# Side-chain replacements in a minibinder against a Bacillota DNA-binding protein

The target was a DNA-binding protein from Bacillota, or possibly one domain of it.

Target sequence: MQNKLFLKTADICELLEVKQTLAYEIIGNLNKELEEQGYLTLRGKVPTKYFVKRFYGVEDTCEIPQEEGKEWFHA

Starting minibinder, 84 residues: HSRSEEIIEEMIDLTEQFAEVEEKFVERLKEYLEELKKASGKEKEKIINKIINLIDTFAMISAEFVQTIEELLEELAEEIAKNQ

Folding the sequences together gives this model.
């Protein structure tokens, strides 16, 4: 179910039920992780596969922010 | 600024970002190719895999750029028609 190569801010807002500012910050932190690993990135978008891996691909725990406006997240 | 102008500026910003990504791609590819010249047999294979991953990532970014520009052009055409 990964028809989109990248997720944008609006997609993150919908998936995590957060506002645009937090969604943009989440994308930025994920891209910083990718850049540290040597990957090319696009500002404001994150590869769908990487997002899924970080938020849904590990079944141990899912610590998705549940409250609007929280800046606290696991990067 | 009108909505049409905002769309155009977004496309300009995206184009500038893509140029930056192209520059990084070229720089990284050149670095890997120089490493490949110096590497031993087993190390060559690892470097080749890095190059393949780099090319695959750049291909994904290029496809996303094209798709985004096409969507913005469609939106721009609608905005122009709406304001005539």
């Amino acid at each position: 179910m990964q028809n989109k190569l990248f997720l944008k801010t609006a997609d993150i807002c919908e998936l995590l039920e957060v506002k645009q500012t937090l969604a943009y910050e989440i994308i930025g932190n994920l891209n910083k992780e990718l850049e540290e690993q040597g990957y090319l990135t696009l500002r404001g978008k994150v590869p769908t596969k990487y997002f899924v891996k970080r938020f849904y691909g590990v079944e141990d725990t899912c610590e998705i922010p549940q409250e609007e406006g929280k800046e606290w997240f696991h990067a | 600024h009108s909505r049409s102008e905002e769309i155009i500026e977004e496309m300009i910003d995206l184009t500038e970002q893509f140029a930056e990504v192209e520059e990084k791609f070229v720089e990284r590819l050149k670095e890997y190719l120089e490493e490949l010249k110096k590497a031993s047999g087993k190390e060559k294979e690892k470097i080749i895999n890095k190059i393949i991953n780099l090319i695959d990532t750049f291909a994904m970014i290029s496809a996303e750029f094209v798709q985004t520009i096409e969507e913005l052009l469609e939106e721009l055409a609608e905005e122009i028609a709406k304001n005539q």

The site centred on a target loop running from G38 to R43, together with nearby L5, F6 and K45. Two binder helices lay against it, with V21, F25, L54, T57, F58 and I61 gathered around target L40. All structures and outcomes here were computed, and none was measured.

## M60I and T68Q

With M60I and T68Q, predicted binding deteriorated relative to the start. In binder helix 2, M60 had rested against target L5 and F6, and T68 had hydrogen-bonded to target K45. The variant could not be placed reliably, so neither replacement could be singled out. Both were dropped.

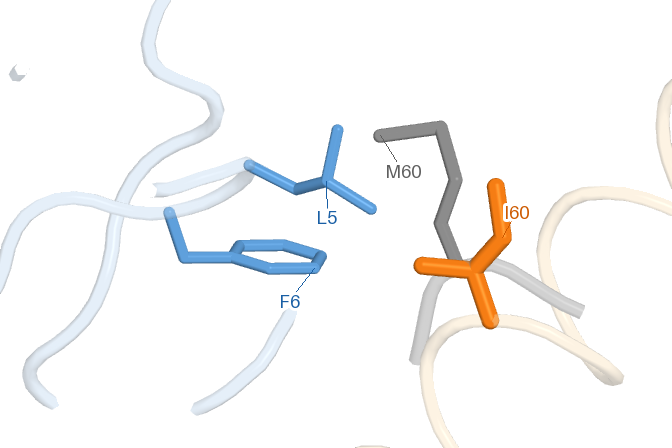
M60I beside target L5 and F6, with the old side chain in gray, the new one in orange and target residues in blue. Throughout, dashed lines are the polar contacts of just the one model drawn; the text follows the consensus of the predictions, so the two can differ.

## F58E and M60F

The F58E and M60F variant was predicted to bind less strongly and was discarded. Binder F58 had contacted target L40, and M60 target L5 and F6. No dependable pose emerged. A carboxylate beside leucine could be costly, although M60F may also have contributed.

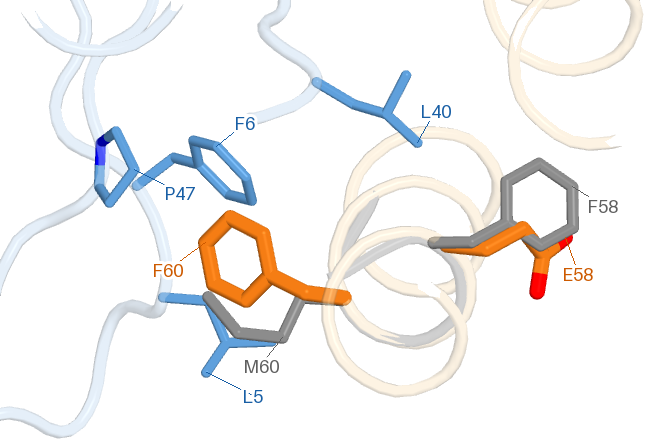
M60F and F58E laid onto the earlier pose, with target L5, F6, L40 and P47.

## Q17I

Q17I, placed in the starting design, shifted modelled binding unfavorably and was not kept. From helix 1, Q17 had lain against target L42 and R43 and hydrogen-bonded to the R43 backbone. The new arrangement was uncertain, but isoleucine plausibly lacked the reach and polarity this spot favored.

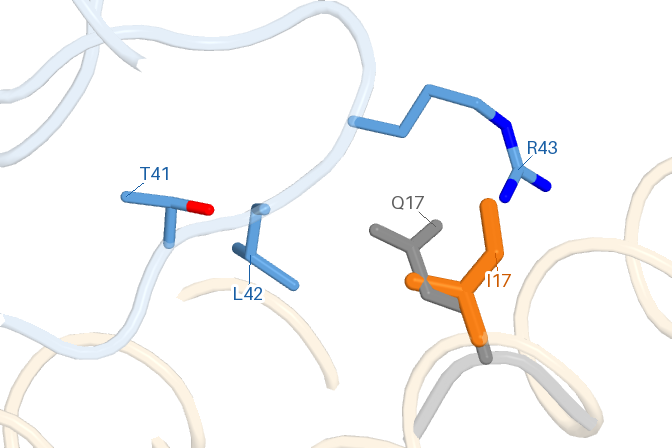
Q17I laid onto the earlier pose, with target T41, L42 and R43.

## Q17N and I61S

For Q17N with I61S, computed binding declined, and the starting design stood. Asparagine shortened the amide that had reached target R43, while serine removed hydrophobic bulk from against target F6, L40, T41 and L42. Either loss could have mattered, and the model gave no trustworthy placement.

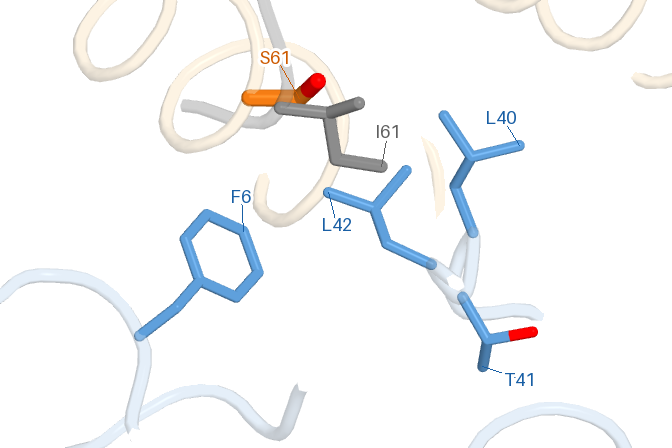
I61S beside target F6, L40, T41 and L42.

## V21G and E64L

The V21G and E64L variant was expected to bind more weakly and was set aside. Glycine removed a side chain that had touched target L40, and it also tends to loosen helices. Leucine could not keep the salt bridge from binder E64 to target K45. With the complex unresolved, both explanations remained tentative.

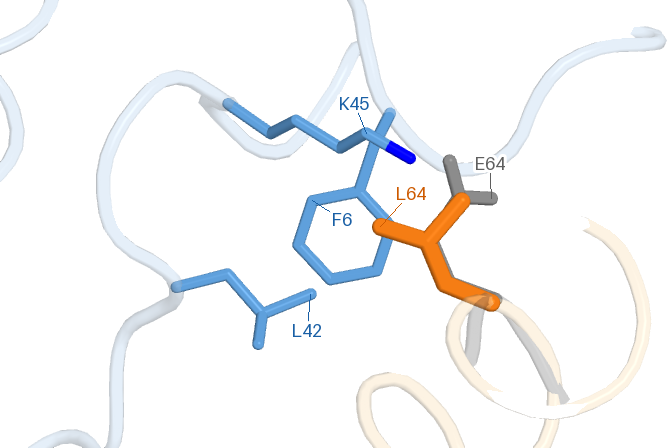
E64L laid onto the earlier pose, with target F6, L42 and K45.

## V26I and T68S

V26I and T68S together shifted predicted binding favorably, giving the best design so far. Binder position 26, in helix 1, made no persistent target contact before or after. S68 hydrogen-bonded to target K45 just as threonine had. The contacts did not explain the gain.

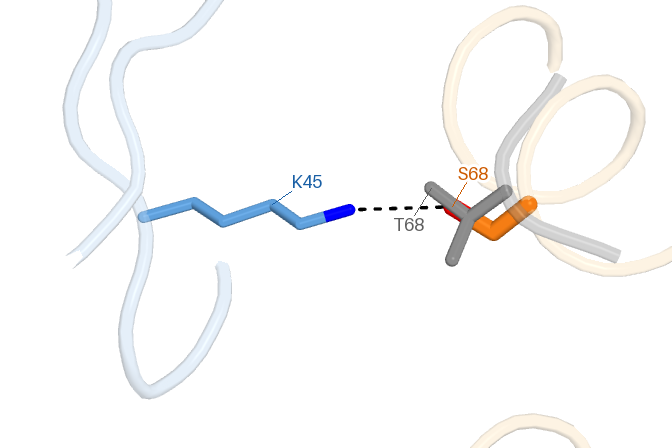
T68S beside target K45.

## T57S

With T57S, predicted binding improved over the best design so far, and the replacement was kept. In helix 2, T57 had leaned on target L40. Serine retained that contact, added target Y39 and hydrogen-bonded to the L40 backbone. Removing the methyl group probably let the hydroxyl approach the loop's main chain.

Elsewhere, binder R28 gained a salt bridge to target E35 and binder N53 a hydrogen bond to the target Q37 backbone, while binder S68 lost its bond to target K45.

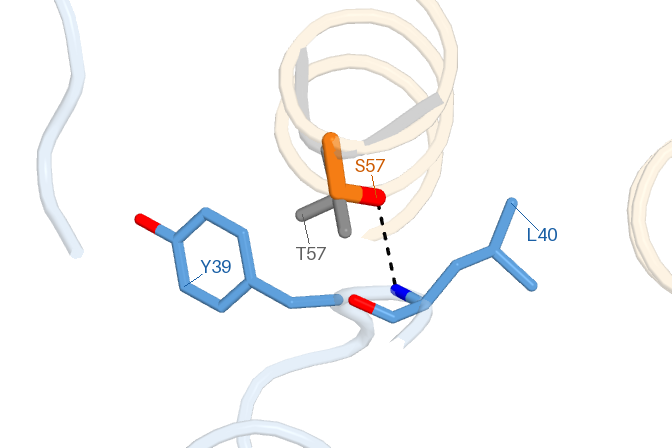
T57S with target Y39 and L40, the old binder laid onto the new pose.

## S57T and E64Q

The S57T and E64Q variant was predicted to bind far less strongly and was dropped. It yielded no reliable pose. Threonine reversed the preceding favorable replacement, and glutamine removed the charge that had paired with target K45. Both probably contributed, in unknown proportions.

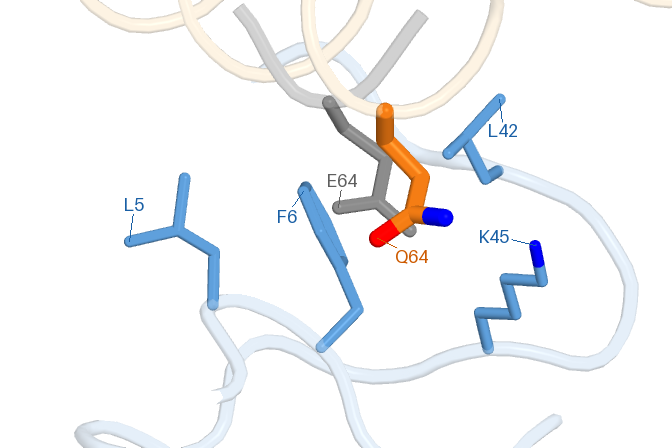
E64Q beside target L5, F6, L42 and K45.

## K37P and K50R

K37P and K50R, placed in the best design so far, moved computed binding favorably and were carried forward. Binder position 37, in helix 1, had no lasting target contact with either side chain. In helix 2, K50 had only grazed target E36, Q37 and G38, whereas R50 hydrogen-bonded to the E36 backbone. Binder R28 lost its contact with target L40.

Arginine's reach and hydrogen-bond donors may have suited this backbone, but its effect was not separated from the proline's.

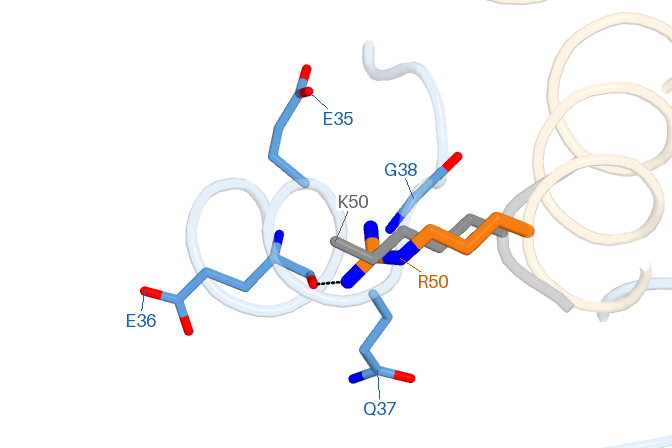
K50R beside target E35, E36, Q37 and G38.

## K24I

With K24I, predicted binding deteriorated sharply, so lysine stayed. K24, in helix 1, had only brushed target L40, and the variant had no well-defined placement. So slight a contact did not account for so large a loss.

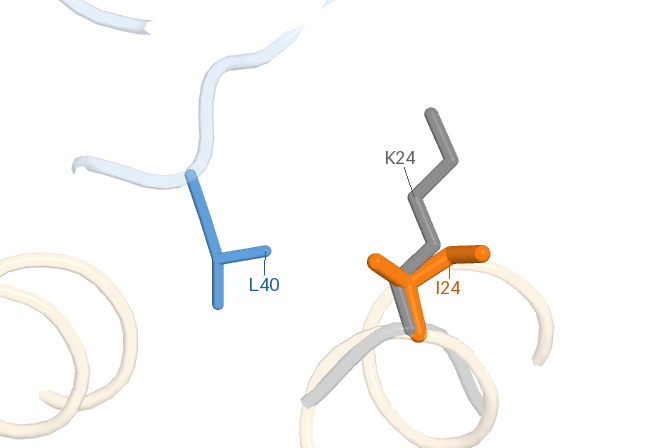
K24I laid onto the earlier pose, with target L40.

## M60Y and E64S

The M60Y and E64S variant was modelled as binding less strongly and was not kept. Where binder M60 had touched target F6, tyrosine met L5, F6 and P47 and hydrogen-bonded to the L5 backbone. Binder S64 touched target L5 and F6 but gave up L42 and the K45 salt bridge. Binder I61 gained target F6, while binder Q17 lost its hold on L42 and R43. The losses apparently outweighed the added packing.

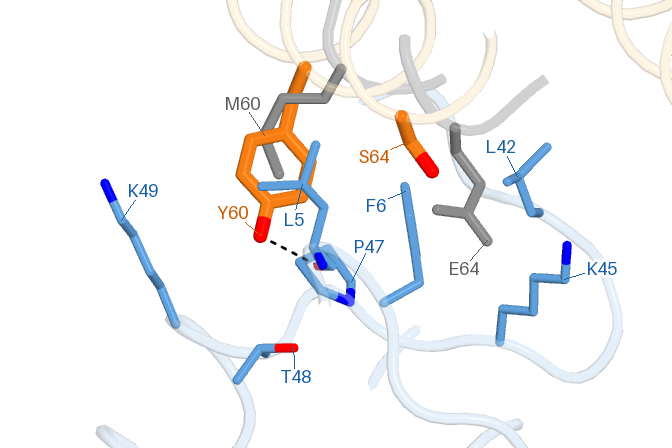
M60Y and E64S with target residues including L5, F6, L42, K45 and P47.

## Q17E and L54T

Q17E and L54T left predicted binding about where it was, and neither was adopted. Binder E17 stayed against target L42 but lost glutamine's contacts with R43. In helix 2, T54 kept leucine's contact with target L40 and added hydrogen bonding to the G38 backbone. Binder R50 gained target Q37, while binder E20 lost a salt bridge to target R43 and binder E64 left L42. Gains and losses might have cancelled, or each might have mattered little.

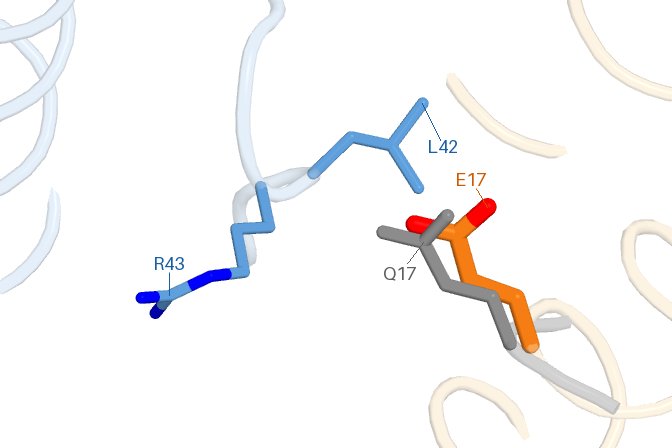
Q17E beside target L42 and R43.

## L54T

With L54T alone, computed binding persisted essentially unchanged, and leucine was retained. Threonine again touched target L40 and bonded to the G38 backbone, and binder R28 gained bonds to the target G38 and Y39 backbone. New hydrogen bonds may only have repaid the cost of taking polar groups out of water. The result also suggested that Q17E had been nearly neutral.

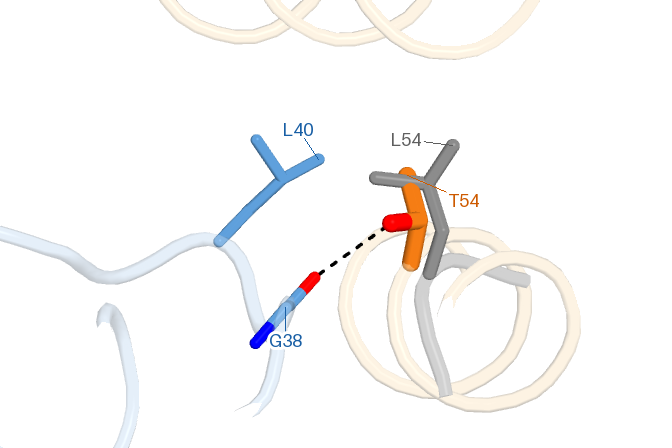
L54T beside target G38 and L40.

## R28K and E64Y

The R28K and E64Y variant was predicted to bind more weakly and was discarded. In helix 1, K28 lost arginine's salt bridge to target E35 and found no stable partner. Binder Y64 spread over target L5, F6, L42 and K45, without glutamate's salt bridge. Binder K24, L54 and I61 gained contacts with target L40, G38 and F6 respectively, while binder Q17 stopped resting against R43. The new contacts seemed a poor exchange for the charge pairs.

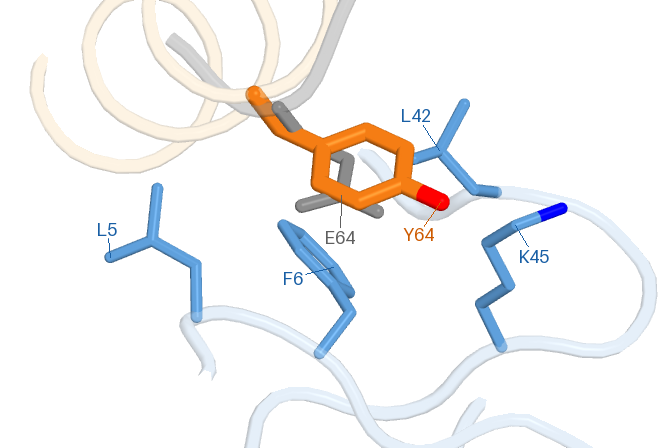
E64Y beside target L5, F6, L42 and K45.

## L54T and E64Y

L54T and E64Y shifted modelled binding unfavorably and were dropped. Binder T54 and R28 made the same backbone bonds as with L54T alone. Binder Y64 lay against target F6, L42 and K45 but could form no salt bridge. Since L54T had been neutral, the loss pointed to E64Y, probably through the missing negative charge.

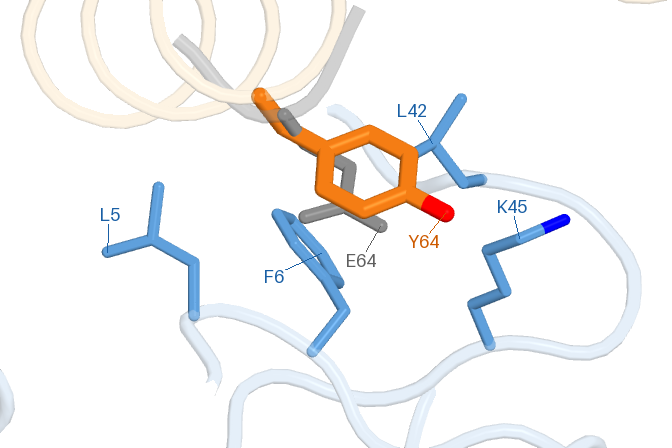
E64Y with target L5, F6, L42 and K45.

## I61F

With I61F, predicted binding fell below that of the best design so far, so isoleucine stayed. Phenylalanine kept target L40, T41 and L42 and added F6. Binder K24 gained a bond to the target T41 backbone, and binder R50 gained target Q37 and G38. However, binder Q17 and E20 both lost target R43. The larger ring may have changed how the loop sat against helix 1.

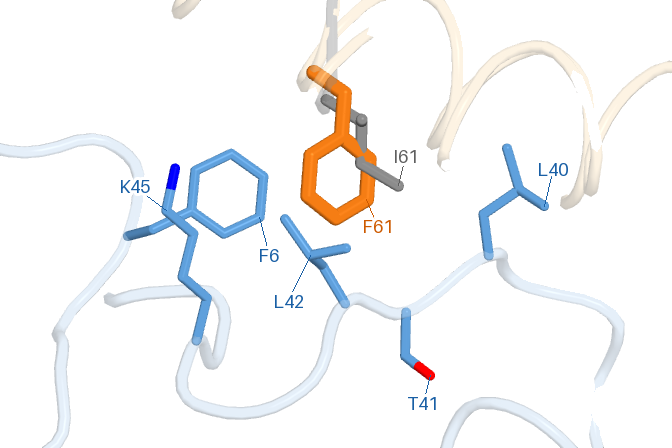
I61F beside target F6, L40, T41, L42 and K45.

## Q17V

The Q17V variant was predicted to bind far less strongly and was not kept. Valine only skimmed target L42 and lost glutamine's packing and backbone bond at R43. Binder E20 also lost its R43 salt bridge, and binder E64 its L42 contact. Since glutamate had been tolerated with similar losses at R43, the likelier cause was a short, branched, nonpolar side chain fitting poorly along L42.

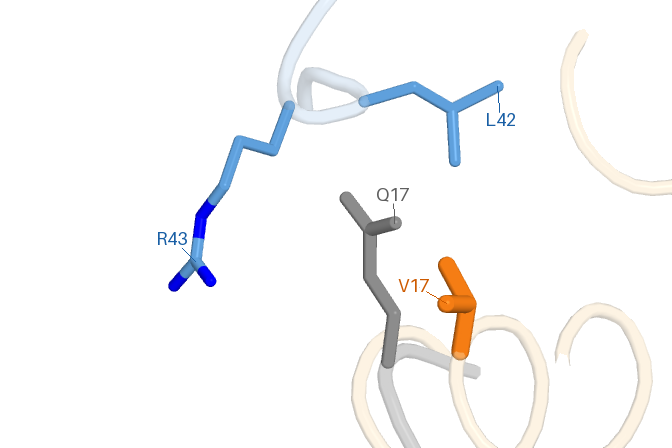
Q17V beside target L42 and R43.

## The final design and what the target favored

The best design overall carried V26I, K37P, K50R, T57S and T68S. It was predicted to bind far better than the start, with a confidently modelled interface.

Final sequence: HSRSEEIIEEMIDLTEQFAEVEEKFIERLKEYLEELPKASGKEKEKIINRIINLIDSFAMISAEFVQSIEELLEELAEEIAKNQ

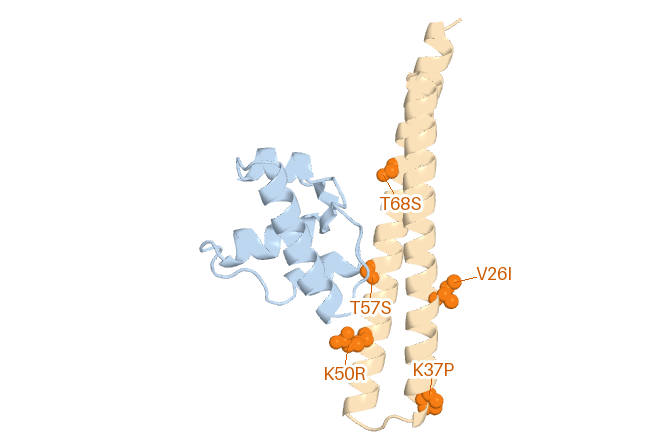
The final complex, with the target in pale blue, the binder in pale orange and side chains that differ from the start as orange spheres.

The predictions favored a hydrophobic cradle for target L40, built from binder V21, F25, L54, F58 and I61, with M60 against target F6. Position 54 tolerated threonine, while position 61 preferred isoleucine to the bulkier phenylalanine.

Around that core, they favored polar side chains that reached the target's backbone. Serine at binder position 57, bonding to target L40, was the only gain isolated to a single replacement. Binder R50 and N53 bonded to target E36 and Q37, with N53 also engaging Y39 and binder D56 resting on target F73. Position 17 did best with a long polar side chain along target L42, either glutamine or apparently glutamate. Binder E20, R28 and E64 paired with target R43, E35 and K45 respectively, and the evidence for needing the charge was strongest at position 64.

The predictions argued against isoleucine or valine at binder position 17, isoleucine in place of K24, and trading E64's charge for aromatic packing. Added contacts alone did not reliably improve computed binding.